The target is the ribosome-associated translation inhibitor RaiA from a Deltaproteobacteria bacterium. Its site combines a charged helical surface with loops rich in aromatic residues and prolines. The binder is an 88-residue minibinder.

Target sequence: MRHQDLETEAHHQLRRIVRTVDKKIQLQVQDGPSPQDPLLTLQLVQGTQQATMEVSVEEIRRAVENARDRARLRERVKRTHERLWFPTKPAPFFSTKAIRPGSESFAHFRPSGGRR

Starting binder sequence: SRLKRQLLRFGLEMYRRQRREGRRFDFDRFIRRVLRDLRRDFPGLSERQLRRIAGLFRWFYEMVRKYSPPEKVFRRAFRRYLEEMLAQ

Backbone model:
């Protein structure tokens, strides 16, 4: 999908969401990978760092209409912003090969649901 | 959880000291203190669990050193990865 075919109201909503995540993010709405698919590319730029996310037109339009869907899109923007600053994931060695399932679990230290 | 809250506090302390002290920040001394306090305050933690915690702290120490993320971004990312580790 071409970014100029997205309605003005939806562009404004995207800018508002990104500003609520961080005022210093520059948002560029770009064409999706295929003109046949209802997808757009959001590029987030801050300083010399950048990251991208793919978003469907439907997801953007739901975020205009619905606070729950807006919050979900905002969470996706937050995670992309994290990748902008932390482009690699933690190495798996701190969840190491020697740890058997359940035997070294942190479950004992998590809140239990349904407790009186 | 009490463990999560304490680890979040240690993480923020590490970030702020690293930002304030720069190259003078001694991560090895910092992490030894954190592990000592955790053994005292959370005796149910195994040594493997302590090594996993220390690995997370070291990774964030390296990322802060390399990329200098804003505090807001560090807090959000640290919380998320900590929660993922504790969910395992």
């Amino acid at each position: 999908m071409r970014h100029q075919d997205l309605e003005t109201e939806a562009h404004h909503q995207l800018r508002r969401i990104v500003r609520t995540v961080d005022k210093k993010i520059q948002l560029q709405v770009q064409d999706g990978p295929s003109p046949q698919d209802p997808l757009l590319t959001l590029q987030l730029v801050q300083g010399t760092q950048q990251a991208t996310m793919e978003v469907s037109v439907e997801e953007i339009r739901r975020a205009v209409e619905n606070a729950r869907d807006r919050a979900r899109l905002r969470e996706r923007v937050k995670r992309t912003h994290e990748r902008l600053w932390f482009p690699t994931k933690p190495a798996p060695f701190f969840s190491t090969k020697a740890i058997r399932p359940g035997s070294e679990s942190f479950a004992h230290f998590r809140p239990s649901g349904g407790r009186r | 959880s009490r463990l999560k809250r304490q680890l979040l506090r240690f993480g923020l302390e590490m970030y702020r000291r690293q930002r304030r002290e720069g190259r003078r920040f001694d991560f090895d001394r910092f992490i030894r203190r954190v592990l000592r306090d955790l053994r005292r305050d959370f005796p149910g933690l195994s040594e493997r669990q302590l090594r996993r915690i220390a690995g997370l702290f070291r990774w964030f120490y390296e990322m802060v050193r390399k990329y200098s993320p804003p505090e807001k971004v560090f807090r959000r990312a640290f919380r998320r990865y900590l929660e993922e580790m504790l969910a395992q």

All structures and binding effects here are computed, not measured. Each mutant changes the binder and is compared with the baseline, the best design so far.

## Mutant 1

Q: What do R80E and Y81W do to binding?

A: They greatly weaken predicted binding, leaving no reliable pose. Binder R80 normally forms a salt bridge with target E82, and Y81 rests on target P90. Glutamate plausibly repels E82, though tryptophan may also contribute.

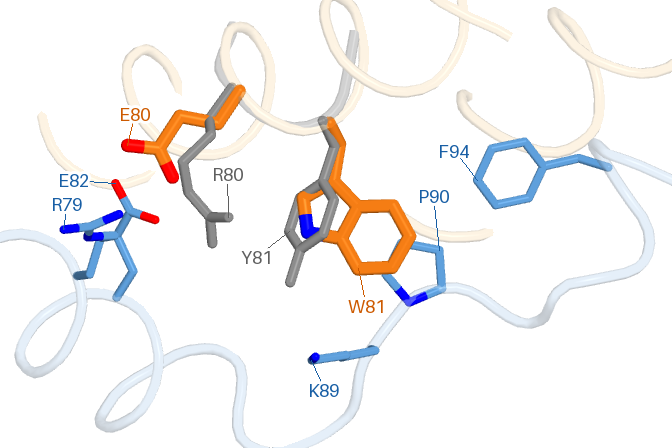
R80E and Y81W overlaid on the baseline pose (old side chains gray, new orange), with target R79, E82 and P90 in blue. These views use one predicted model apiece and draw its polar contacts as dashes; the text counts only contacts that most of the models share.

## Mutant 2

Q: Any binding benefit from F42Q and W59F?

A: None; they are a predicted liability, and placement becomes uncertain. Baseline F42 meets target F109, while W59 spans target F86, T88, K89 and P90. Shedding aromatic surface at either position could explain the loss.

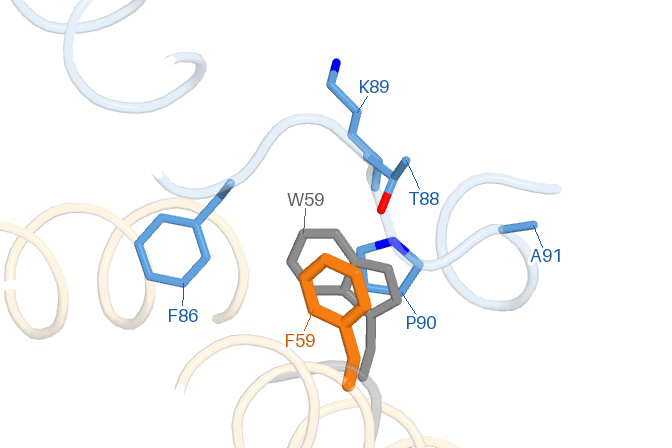
W59F beside target F86, T88, K89 and P90.

## Mutant 3

Q: The F60T, V73Y, M85V mutant and the baseline bind about equally. True or false?

A: False; predicted binding is far worse, without a dependable pose. The original residues together cover target W85, F86, F94 and F106. Threonine and valine may leave gaps, while tyrosine may crowd the interface.

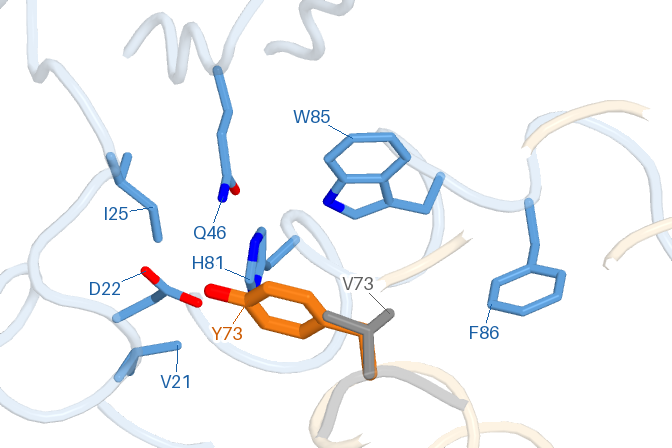
V73Y overlaid on the baseline pose near target H81, W85 and F86.

## Mutant 4

Q: Do F60L and V73P improve on the baseline?

A: Yes, modelled binding improves, and both carry forward. Binder L60 only grazes target F86, but binder F74 now meets that ring. P73 keeps target W85 and trades F86 for H81. Binder R76 switches its hydrogen bond from target H81 to the V21 backbone. Compact side chains may let these helices settle better.

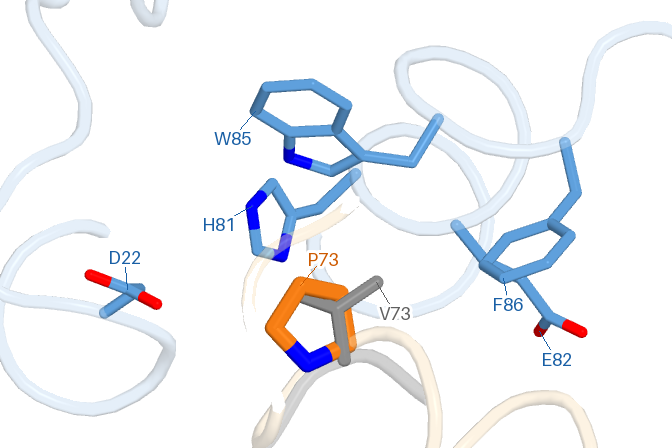
V73P beside target H81, W85 and F86.

## Mutant 5

Q: True or false: the R48F, L56R, Y67F mutant would outperform the baseline.

A: False; it is expected to underperform. Binder position 48 moves from target E104 to F93, position 56 leaves target F94 for P90, and F67 adds target Q49. The pose shifts, and the binder's N-terminus loses target F109 and P111, which may outweigh the new contacts.

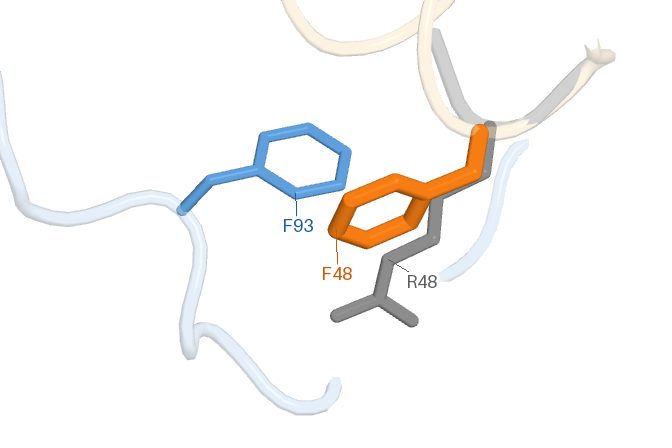
R48F near target F93, with the old binder overlaid on the new pose.

## Mutant 6

Q: Is the G55Q, A77V, L86F mutant likely to gain or lose affinity?

A: Likely neither; predicted affinity holds and the baseline stays. Q55 reaches target P92, V77 adds target E82, and the new phenylalanine adds target F109 and R110. Lost contacts from binder K4, Q49 and Q88 may offset these gains.

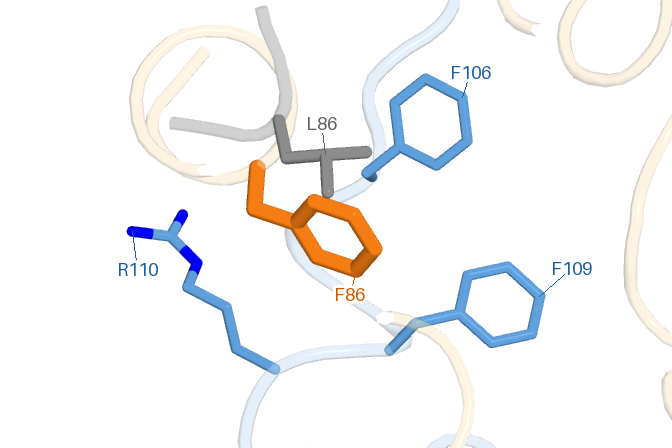
L86F beside target F106, F109 and R110.

## Mutant 7

Q: What do G55F, Y81K and L86Y do to binding?

A: They sharply weaken computed binding. Baseline G55 has no steady partner, Y81 meets target P90, and L86 meets target F106. Added bulk or charge could interfere, but no trustworthy pose shows how.

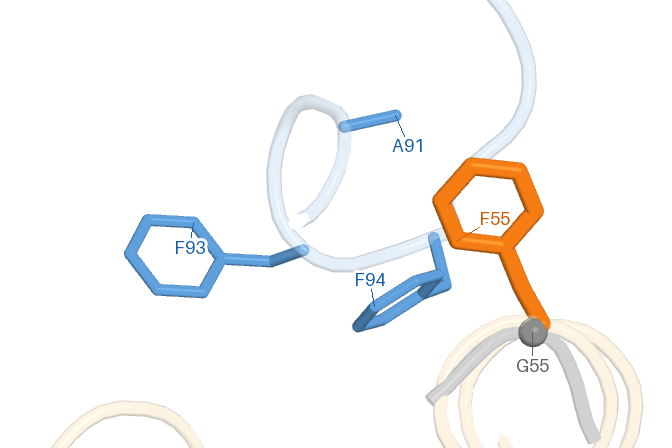
G55F overlaid on the baseline pose near target A91, F93 and F94.

## Mutant 8

Q: Any benefit from Q49I, F74L and Y81F?

A: None; predicted binding falls. L74 keeps target F86 and F81 adds target K89, but I49 loses glutamine's contacts, including a hydrogen bond to the target S105 backbone. The pose shifts and the binder's N-terminus disengages, suggesting that the glutamine helps anchor this end.

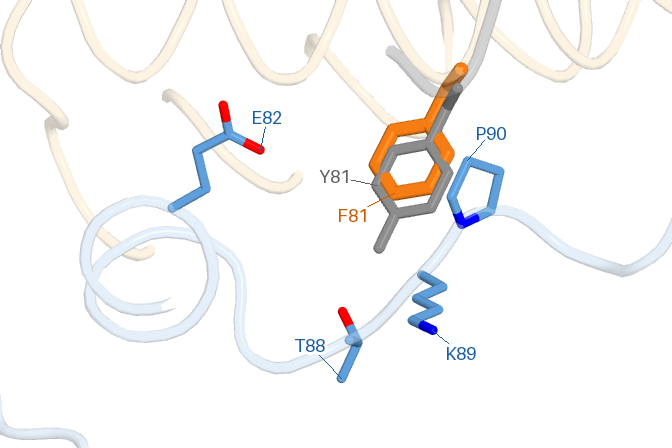
Y81F beside target K89 and P90.

## Mutant 9

Q: The G55A, P73A mutant binds about as well as the baseline. True or false?

A: True in the prediction, so neither change is kept. A55 gains target F94, while A73 keeps target W85 but loses H81. Proline itself therefore seems dispensable at binder position 73.

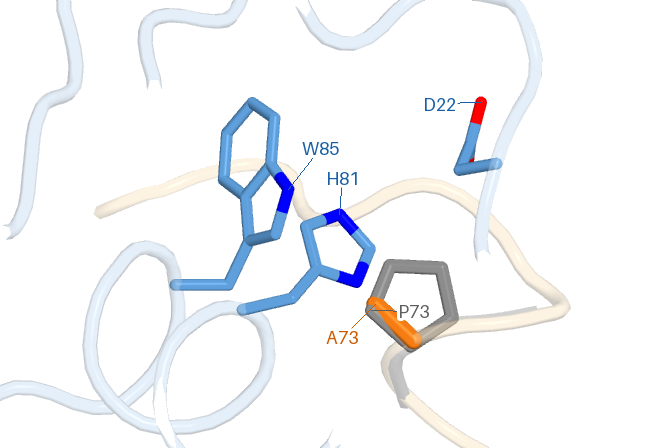
P73A beside target H81 and W85.

## Mutant 10

Q: Does binding improve with R52M, M63N and P69A?

A: Yes, predicted binding improves, and all three join the baseline. N63 keeps target F86 and adds a hydrogen bond to target T88, whose backbone now bonds with binder W59. Binder L60 and V64 settle against target F86, and A69 preserves proline's contacts. These gains apparently outweigh losing R52's hydrogen bonds to the target backbone at F93 and E104.

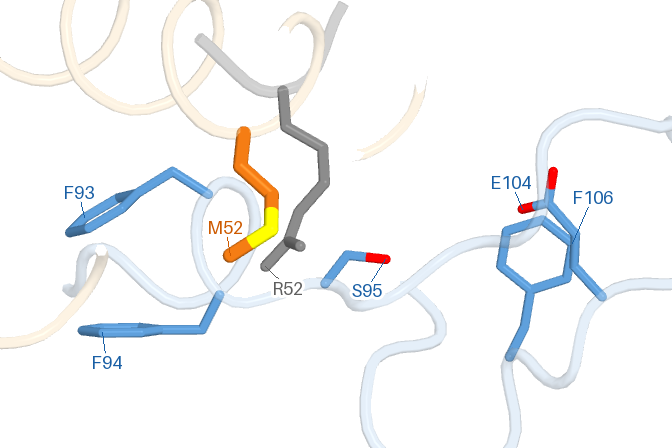
R52M beside target F93, E104 and F106.

## Mutant 11

Q: True or false: the L35E, G55Q, Y67F mutant would beat the baseline.

A: False; it is predicted to fall far short, with no secure placement. Baseline G55 skims target F93, and Y67 meets target Q49 and P87. Binder L35 has no steady target contact, so a charge there might instead disturb the fold.

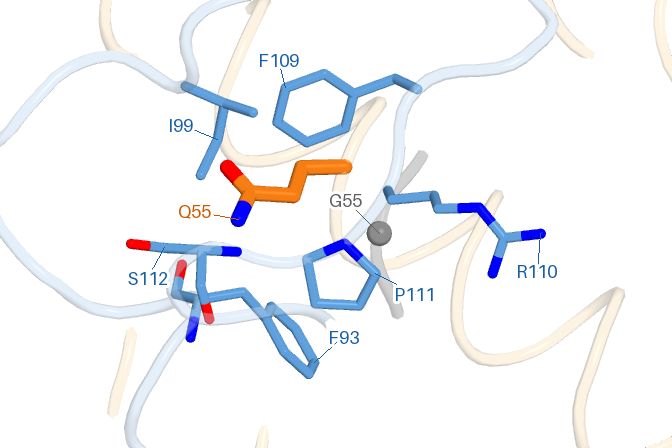
G55Q with target F93, I99 and F109.

## Mutant 12

Q: Would K72A, R80Q and E84K raise or lower affinity?

A: A large drop is expected, and the pose is unresolved. Baseline K72 brushes target V21 and D22, and E84 meets target F94. As in mutant 1, removing R80's salt bridge to target E82 is a plausible cause, though never tested alone.

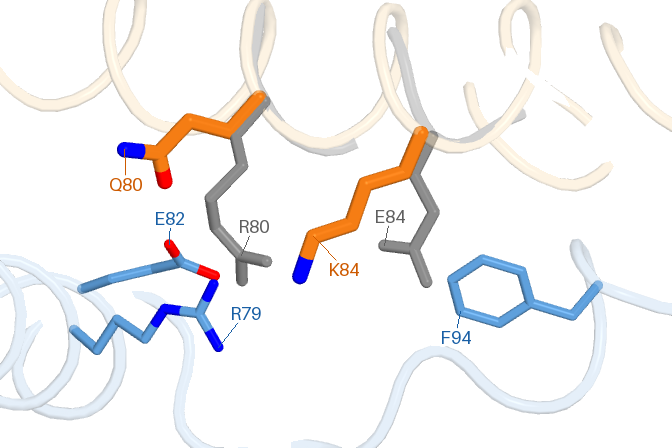
R80Q and E84K overlaid on the baseline pose near target R79, E82 and F94.

## Mutant 13

Q: What do G55A, L56N and R76K do to binding?

A: They greatly weaken modelled binding, and no clear pose emerges. Baseline L56 lies against target F93, and R76 hydrogen-bonds to the target V21 backbone. Since mutant 9 tolerates G55A, suspicion falls on the polar asparagine or the shorter lysine.

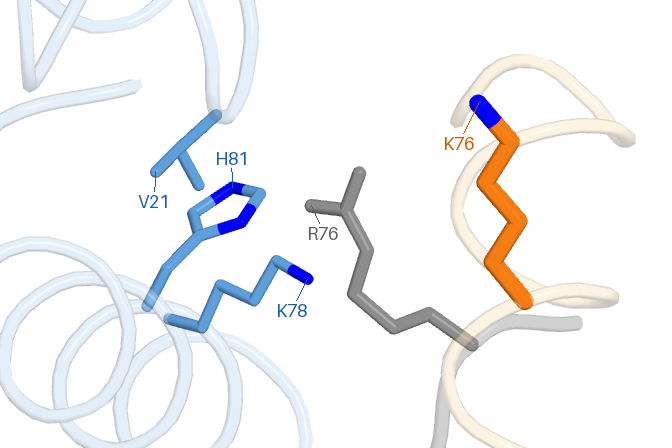
R76K overlaid on the baseline pose near target V21, K78 and H81.

## Mutant 14

Q: Any binding benefit from L35E and Y67F?

A: None; they are a severe predicted liability even without mutant 11's G55Q. With no reliable pose, damage to the fold at binder L35 cannot be separated from losing Y67's hydroxyl near target Q49 and P87.

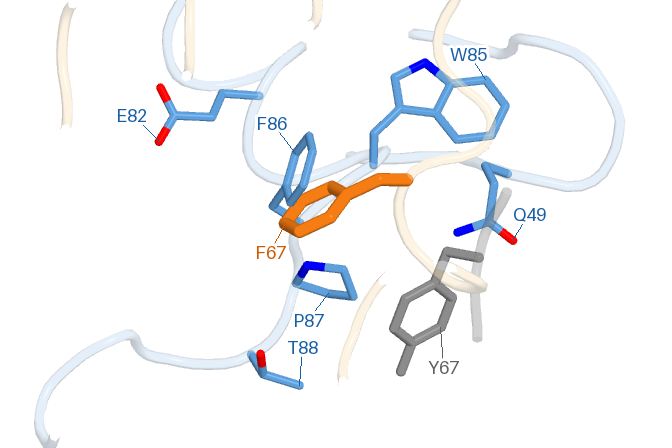
Y67F overlaid on the baseline pose near target Q49 and P87.

## Mutant 15

Q: The A77V, F78M mutant and the baseline bind about equally. True or false?

A: False; it is predicted to bind better, and both changes are kept. V77 meets target E82 and F86 just as alanine does, and binder position 78 still has no steady target partner. The contacts do not explain the gain, though valine may fill the space more snugly.

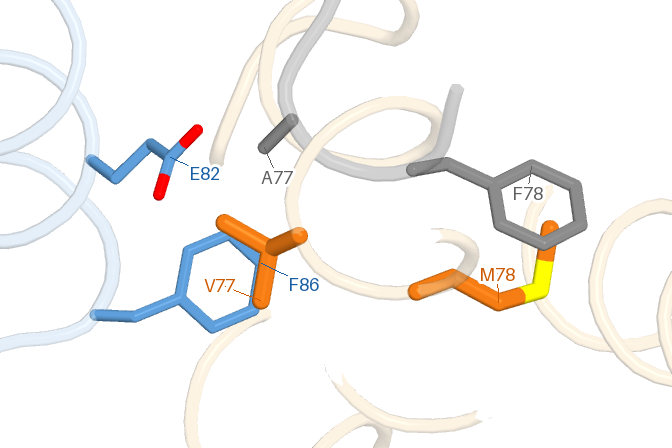
A77V and F78M with target E82 and F86.

## Mutant 16

Q: Do G55Q and Y81Q improve on the baseline?

A: No, computed binding is on a par, and the baseline stays. Q55 grazes target F93, Q81 loosens the contact with target P90, and binder M52 gains target F93. An aromatic ring at binder position 81 appears unnecessary here.

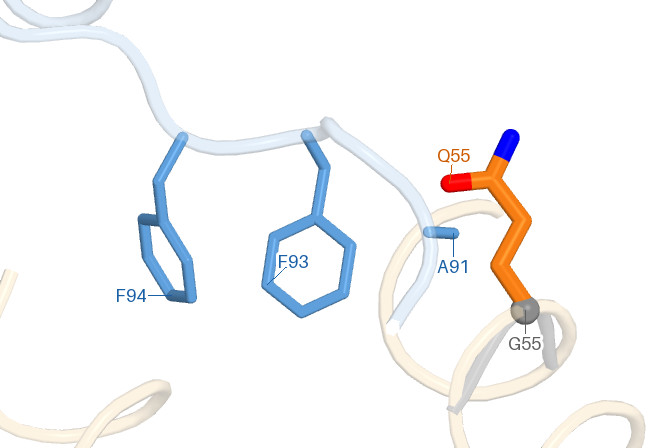
G55Q beside target A91, F93 and F94.

## What the target wants

The best design is mutant 15, carrying R52M, F60L, M63N, P69A, V73P, A77V and F78M. It is predicted to bind far better than the start, with a confidently modelled interface.

Final binder sequence: SRLKRQLLRFGLEMYRRQRREGRRFDFDRFIRRVLRDLRRDFPGLSERQLRMIAGLFRWLYENVRKYSAPEKPFRRVMRRYLEEMLAQ

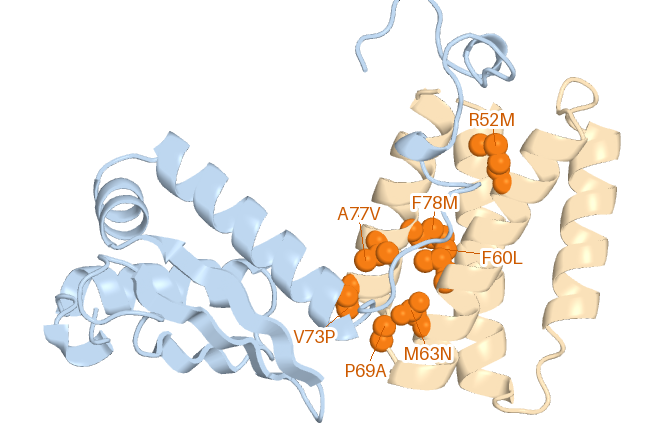
The final complex, target pale blue and binder pale orange, with changed side chains as orange spheres.

The predictions favor a nonpolar cradle around target W85 and F86, built from binder W59, L60, V64, F74 and V77, with compact residues at 69 and 73. A second hydrophobic group, including binder L3, F42, L45, M85 and L86, covers target F106 and F109.

They also favor polar anchors: binder N63 and W59 to target T88, binder Q49 and R76 to the target backbone at S105 and V21, and a positive R80 opposite target E82.

They disfavor combinations that replace binder R80, put polar residues at 35 or 56, shrink W59, add an aromatic ring at 73 or include Y67F. These changes always come with others, so each individual warning is an inference.